# Minibinder variants against magnesium-dependent phosphatase-1

The target was magnesium-dependent phosphatase-1 from the TACK group.

Target sequence: MRPKLIVLDLDKVLWDHHNVSDLTPPFRRISERMIEDRFGEVVTLRDDVREFLSFAKRRGIKLSTCSWNHFDKALEVLKAFDLDKYFDLLMIEPHPEKQLMMERILRSLGVREEEVVYVDDRDYMLEKVRSKFPKIITIRFHPAGDCFSFRKLMELIGD

Starting binder sequence: NDKDFEGVLLSLADVLDFLVEKAKKAYDLYEKDGEEGLSDDPDEKEAQKFYVKLYRFIKRKYLN

Folding the sequences together gives this model.
Amino acid sequence: MRPKLIVLDLDKVLWDHHNVSDLTPPFRRISERMIEDRFGEVVTLRDDVREFLSFAKRRGIKLSTCSWNHFDKALEVLKAFDLDKYFDLLMIEPHPEKQLMMERILRSLGVREEEVVYVDDRDYMLEKVRSKFPKIITIRFHPAGDCFSFRKLMELIGD
Amino acid sequence: NDKDFEGVLLSLADVLDFLVEKAKKAYDLYEKDGEEGLSDDPDEKEAQKFYVKLYRFIKRKYLN
């Protein structure tokens, strides 16, 4: 069944950096897929991210983030990549309890857990969410996981 | 939106209670045995280190 909502982690999923909250704003876009912080540390957007987000929007699938980050910093990175506008909800909080964020995501967007795909690079986070919401479909975005490209992720969602 | 102020405040309070409780547990483990008192799982240990910092902040600002 097609999901009604796709929930995406940010670090190591949308982009290569492990924690953009460790970086120092302002962020400056230096190419279509690269930004740098004040000190020249680079964050690179993954291939096909914009294609994936457009794919979801064309299919009427809602989009939310679910991210352990400082809100203002992560938002600035999303804006620097011009990606914030794709999301129906920006759930970004400075704590590791993804299952608490997910509860508020479901309530805010009015979807049931069986209608959700959650994408994260860490099994630890997927397990915390799955423990509270066992019907959420989880996808590990990792070389050892279920996929490691947005093109493959589009294939898994289908159709 | 904020048509239900009580509902919003209760939701925030529940999150804060959960975080403070986890923070105290991690803090007590760390104060006893340092990093070796924390989890062997790298992901859990990272979360526990966040919680130790959080509880130290709470103690500094509100408990002493």

Nothing was measured in the lab: every structure and outcome here is a computed prediction.

## Binder helix 3 and the loop before it

The first variant carried D43H, in helix 3 of the binder. In the starting design, which served as the reference, D43 formed a salt bridge with target R122 and rested against target Y124. The predicted interface of D43H was far worse than that of the reference. The variant could not be placed on the target with confidence. Histidine is mostly uncharged, so the likely cause was the loss of a negative partner for the arginine.

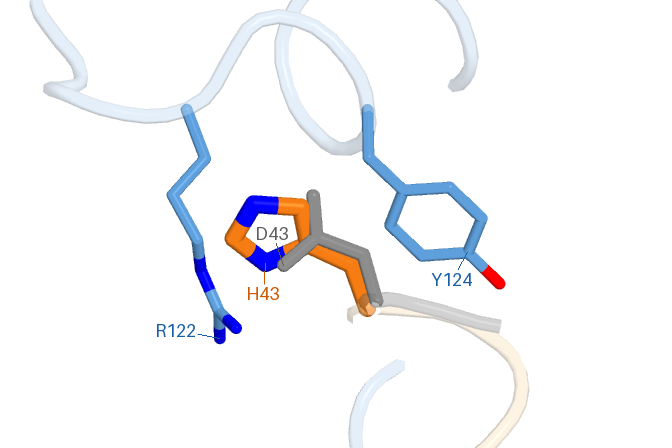
D43H laid onto the reference pose, with the old side chain in gray, the new one in orange, and target R122 and Y124 in blue. These views use one predicted model apiece and draw its polar contacts as dashes; the description keeps to bonds found in a majority of the models.

Y51I replaced a helix 3 tyrosine that lay against target P96 and E97 and hydrogen-bonded to the latter. The verdict was greatly reduced predicted binding. No reliable pose emerged. Isoleucine is shorter, branches near the backbone and has no hydroxyl, so it probably supplied neither the ring's packing nor the hydrogen bond.

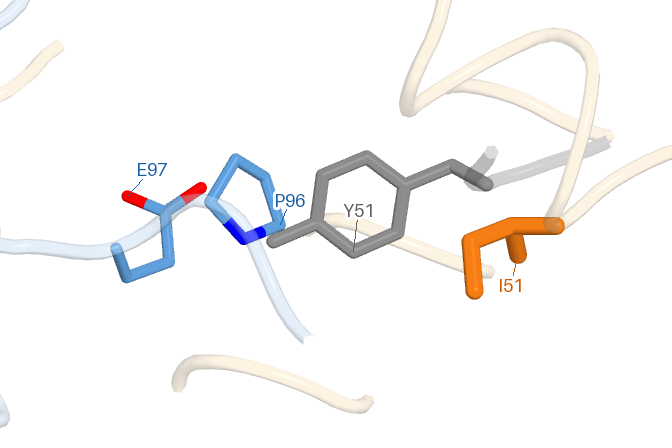
Y51I superimposed on the reference pose, beside target P96 and E97.

Y51M exchanged the same tyrosine, the partner of target P96 and E97, for methionine. The computed effect on binding was strongly negative. The binder's placement was again uncertain. A flexible hydrophobic chain was thus no substitute either, suggesting that the site needed the aromatic ring, its hydroxyl, or both.

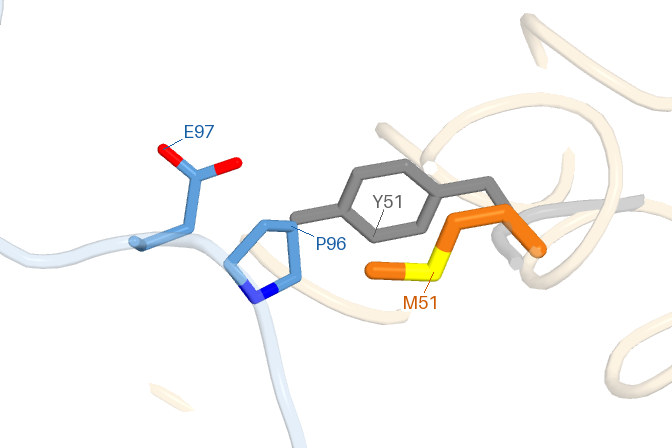
Y51M laid onto the reference pose, with target P96 and E97.

D43S put a small polar residue in place of the aspartate that contacted target R122 and Y124. It yielded a binder predicted to grip the target far less firmly than the reference. Serine still touched Y124, but the salt bridge was gone. This pointed to the charge pair as the aspartate's main contribution.

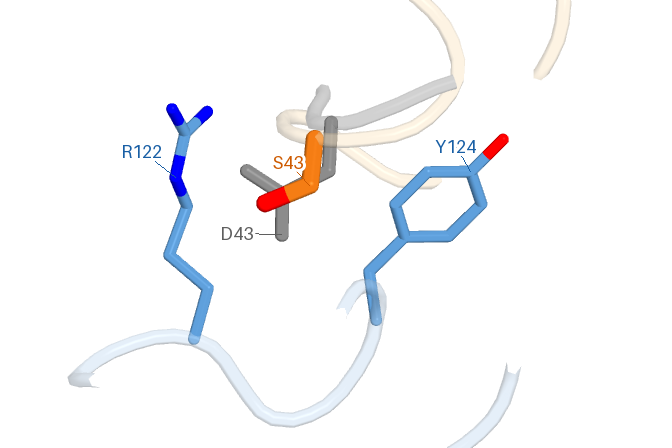
D43S with target R122 and Y124.

D43V swapped that aspartate, with its bridge to target R122 and its contact with target Y124, for a hydrophobic residue. The modelled interface was much poorer than the reference's. No dependable binding geometry was found. Histidine, serine and valine differ in size and polarity but all lack a negative charge, the simplest explanation for their shared result.

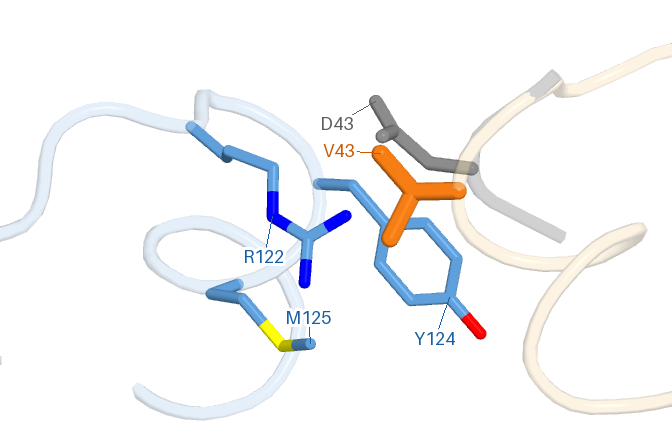
D43V superimposed on the reference pose, near target R122, Y124 and M125.

D41T altered a binder loop aspartate that only grazed target Y124. The verdict was essentially unchanged predicted binding, and the starting design remained the reference. Threonine made no lasting contact with the target. Unlike binder D43, this aspartate had no salt bridge to the target, so there was presumably little to lose.

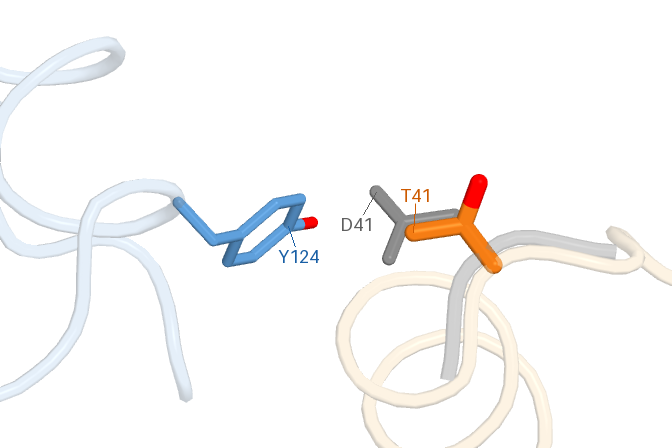
D41T beside target Y124.

## Binder helices 1 and 2 and their connecting loop

F18Y added a hydroxyl to a helix 2 phenylalanine that sat against target E97 and L100. The predicted effect on binding was positive, and this variant became the reference. The tyrosine stayed against E97, no longer packed against L100, and hydrogen-bonded to target E97 and Q99.

Contacts also shifted elsewhere. Binder D4 gained a hydrogen bond to target H70, and binder V8 settled against target P94 and H95. Binder S11 lost its hydrogen bond to target R107, while binder L19 and F50 lost their packing with target H95 and P94, respectively. The benefit may have come from the hydroxyl's bonds, from this wider adjustment, or from both.

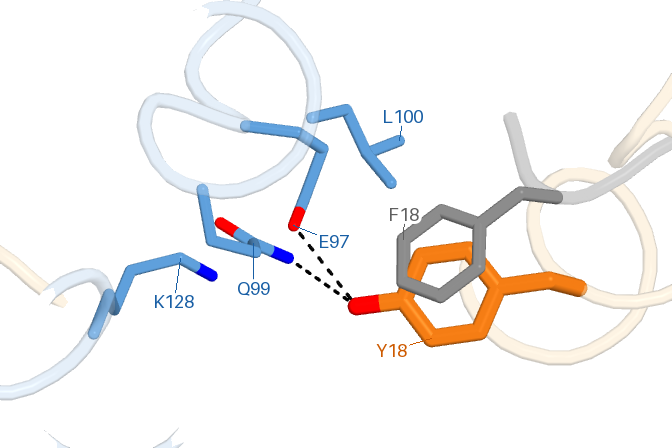
F18Y among target E97, Q99, L100 and K128.

V15H replaced a binder loop valine that made only marginal contact with target L100. The resulting binder was predicted to hold the target more firmly, and it became the reference, carrying F18Y+V15H. Histidine packed against L100 and hydrogen-bonded to target E103. Its longer reach and polar ring probably suited a spot where a hydrophobic side chain lay next to an acidic one.

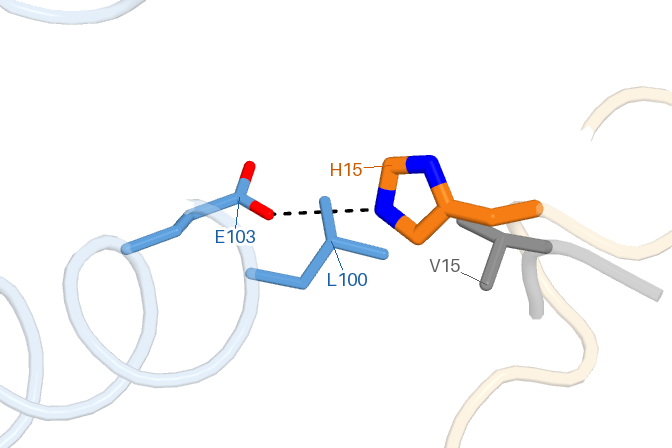
V15H with target L100 and E103.

D4A removed the helix 1 carboxylate that hydrogen-bonded to target H70. The computed interface was about equal to that of the reference, so D4 stayed. Alanine only brushed H70, which suggested that the hydrogen bond had contributed little.

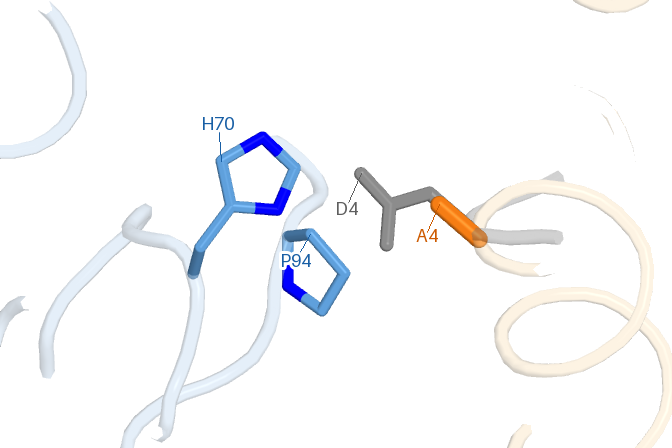
D4A near target H70 and P94.

L12Y enlarged a binder loop leucine that rested on target H95 and L100. The verdict was improved predicted binding, and the reference became L12Y+V15H+F18Y. Tyrosine kept both contacts, added packing against target E93 and R104, and hydrogen-bonded to E93. Covering more surface while finding a partner for the hydroxyl apparently outweighed the accompanying loss of packing between binder Y51 and target P96.

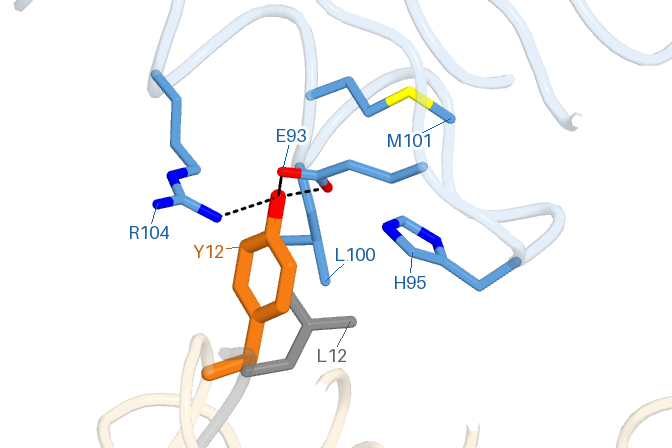
L12Y among target E93, H95, L100, M101 and R104.

## Binder positions facing target R122 and H70

E46A shortened a helix 3 glutamate that leaned on target W68 and formed a salt bridge with target R122. The modelled effect on binding was neutral, and the substitution was not kept. Alanine retained the W68 contact but gave up the bridge. Binder D43 was still available to pair with R122, which may explain the tolerance. Two acids contacting the same arginine need not matter equally.

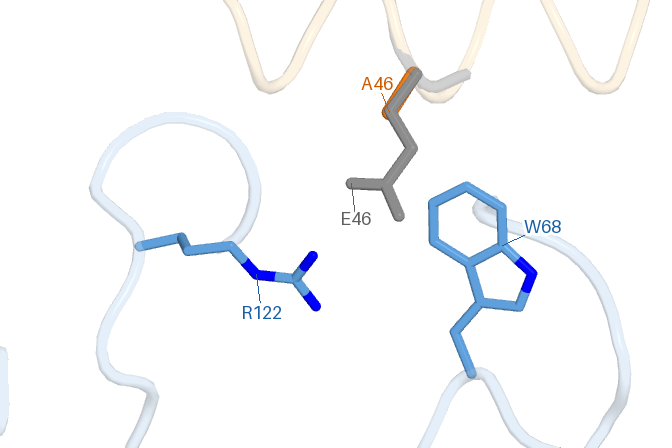
E46A with target W68 and R122.

D4E lengthened the helix 1 aspartate, which in this reference hydrogen-bonded to target H70 and touched target P94. It gave a binder expected to grip about as firmly as the reference, which was retained. Glutamate preserved both interactions and added packing against H70. Since neither trimming nor extending this side chain mattered much, the position was probably peripheral to binding.

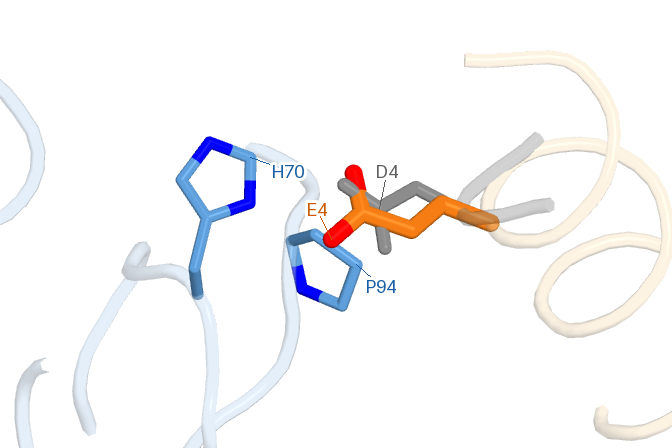
D4E beside target H70 and P94.

## Binder helices around target E97, R104 and K128

K22H replaced a helix 2 lysine that formed a salt bridge with target E97 but also lay near the positive charge of target K128. The predicted interface was on a par with the reference's, and K22 stayed. Histidine had no persistent target contact, while binder Y18 gained a hydrogen bond to K128. That bond and the relief of charge repulsion may have offset the lost bridge.

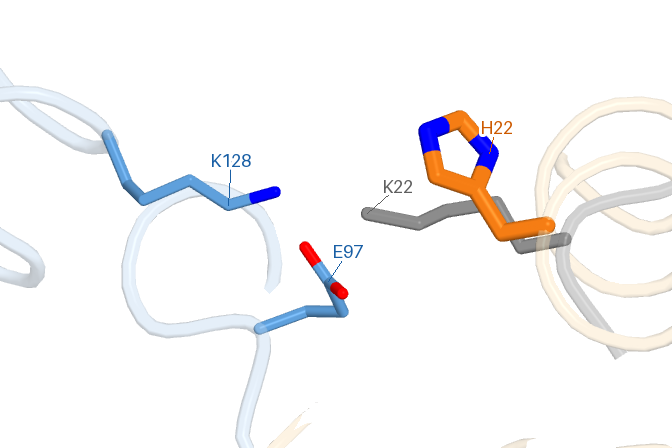
K22H with target E97 and K128.

S11A took the hydroxyl off a helix 1 serine that only skimmed target R104. The verdict was no real change in computed binding, so the reference stood. Alanine made a similarly faint contact, implying that the hydroxyl had been doing little at this interface.

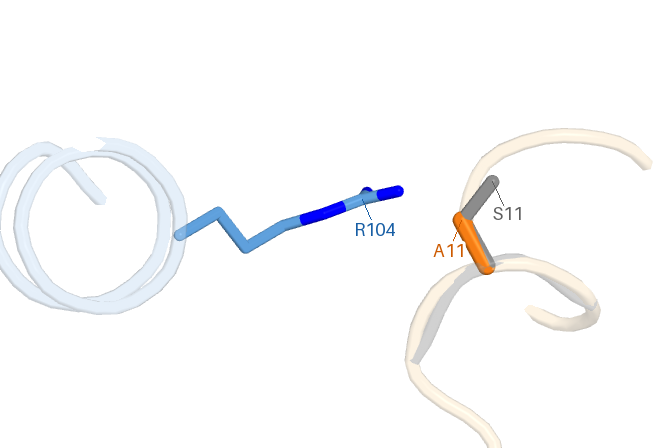
S11A near target R104.

A47E introduced an acid at a helix 3 alanine nestled against target P96 and Y124. The predicted effect on binding was neutral, and A47 was kept. Glutamate maintained both contacts, hydrogen-bonded to Y124 and formed a salt bridge with target K128. However, it also approached the negative charge of target E97, and binder D43 lost its packing against target R122. The gains and costs plausibly cancelled.

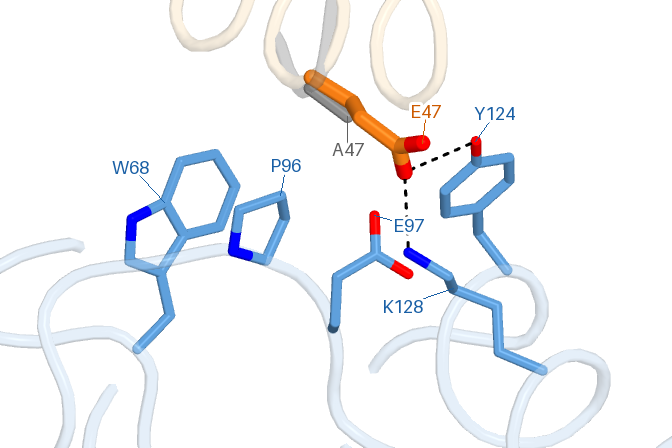
A47E among target W68, P96, E97, Y124 and K128.

K22V put a small hydrophobic residue in place of the lysine that paired with target E97 and sat close to target K128. This binder was predicted to hold on about as firmly as the reference and was not carried forward. Valine made no stable target contact, but binder Y18 gained a hydrogen bond to K128 and binder Y51 regained its packing against target P96. As with histidine, removing an attraction and a repulsion together seemed to leave little net change.

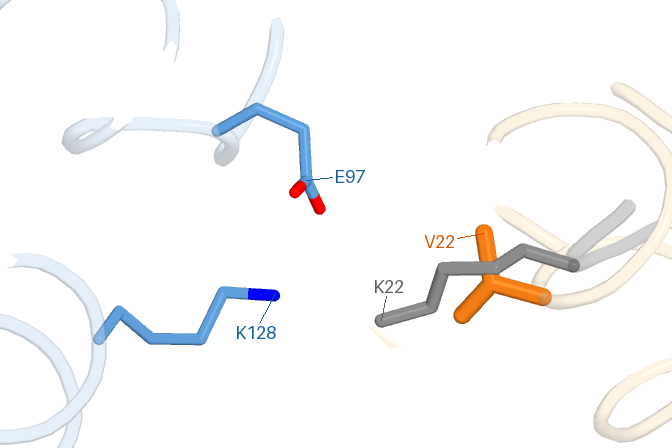
K22V with target E97 and K128.

A47K placed a long, positive side chain at the alanine that contacted target P96 and Y124. The modelled interface was far worse than that of the reference, and A47 stayed. No trustworthy pose was obtained, so the cause could only be inferred. Because glutamate had been tolerated, added bulk alone was an unlikely explanation. Repulsion from target K128, perhaps compounded by lysine's greater length, fitted both results.

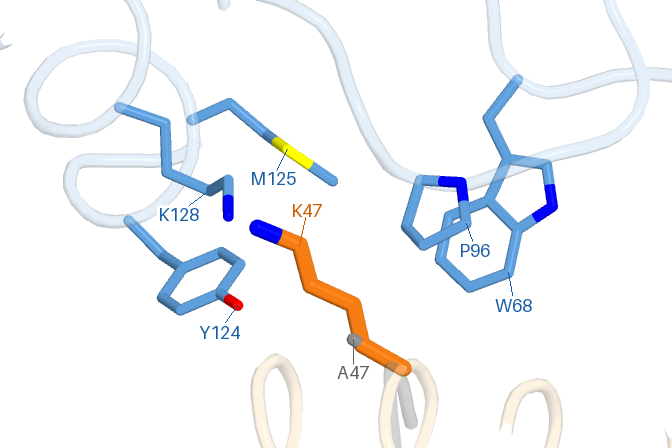
A47K laid onto the reference pose, with target W68, P96, Y124, M125 and K128.

Y18F restored the starting phenylalanine in helix 2, where tyrosine lay against target E97 and hydrogen-bonded to target E97 and Q99. The verdict was roughly unchanged predicted binding, and the reference kept Y18. Phenylalanine preserved the packing against E97 without the hydrogen bonds. The contacts did not explain why adding the hydroxyl had helped earlier while removing it now cost little. Possibly binder Y12 and H15 held this region well enough to make it dispensable.

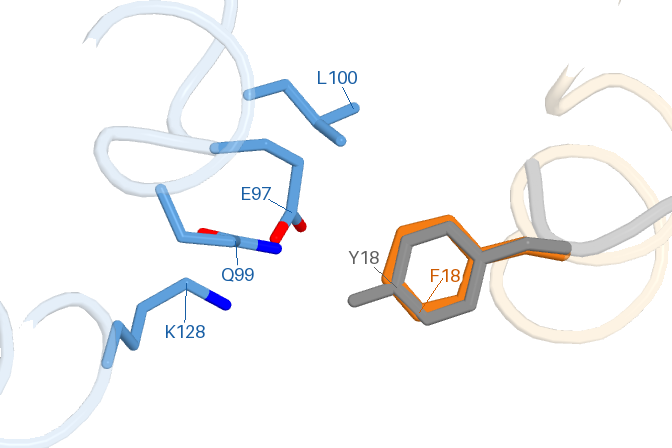
Y18F among target E97, Q99, L100 and K128.

I58L changed the branching of a helix 3 residue that had no sustained contact with the target. The computed effect on binding was neutral, and I58 was retained. Leucine did not engage the target either, as might be expected of a conservative exchange away from the interface.

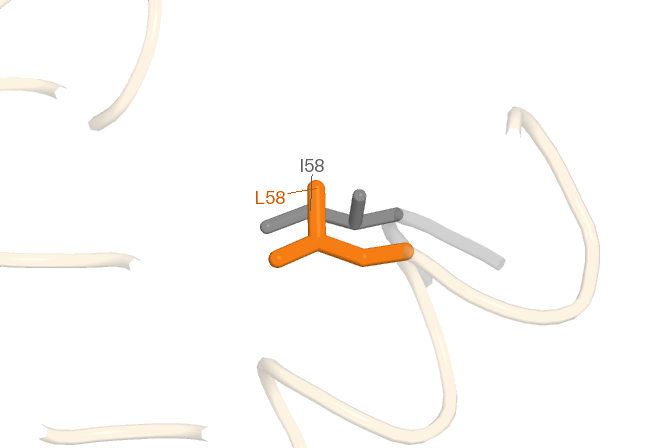
I58L, with no target residue close enough to be drawn.

## The whole interface

The best design overall was L12Y+V15H+F18Y. Its interface was modelled with confidence, and its predicted binding was far better than that of the starting design.

Final binder sequence: NDKDFEGVLLSYADHLDYLVEKAKKAYDLYEKDGEEGLSDDPDEKEAQKFYVKLYRFIKRKYLN

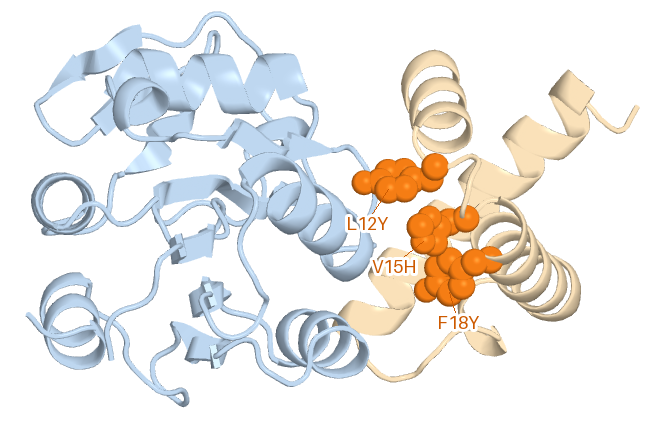
The final complex, with the target in pale blue, the binder in pale orange and the side chains of L12Y+V15H+F18Y as orange spheres.

On binder helix 3, the predictions favored an aspartate at position 43 to pair with target R122 and a tyrosine at position 51 to pack against and hydrogen-bond to target E97. Every replacement tried at either position was very costly. Binder F50 lay across target W68, H95 and P96, and binder V8 in helix 1 met target P94 and H95, but neither was varied, so their importance remained untested.

In the binder loop and helix 2, the predictions favored rings that combined packing with a hydrogen bond: tyrosine at 12 reaching target E93, histidine at 15 spanning target L100 and E103, and tyrosine at 18 against target E97. Once the first two were present, phenylalanine served about as well at 18. Binder positions 4, 11, 22, 41, 46 and 58 tolerated the substitutions tried, even where a hydrogen bond or salt bridge was lost, and position 47 accepted alanine or glutamate.

For predicted binding to this target, the changes to avoid in the binder were removing the negative charge at 43, trading the tyrosine at 51 for a non-aromatic hydrophobic residue, and placing lysine at 47, near target K128.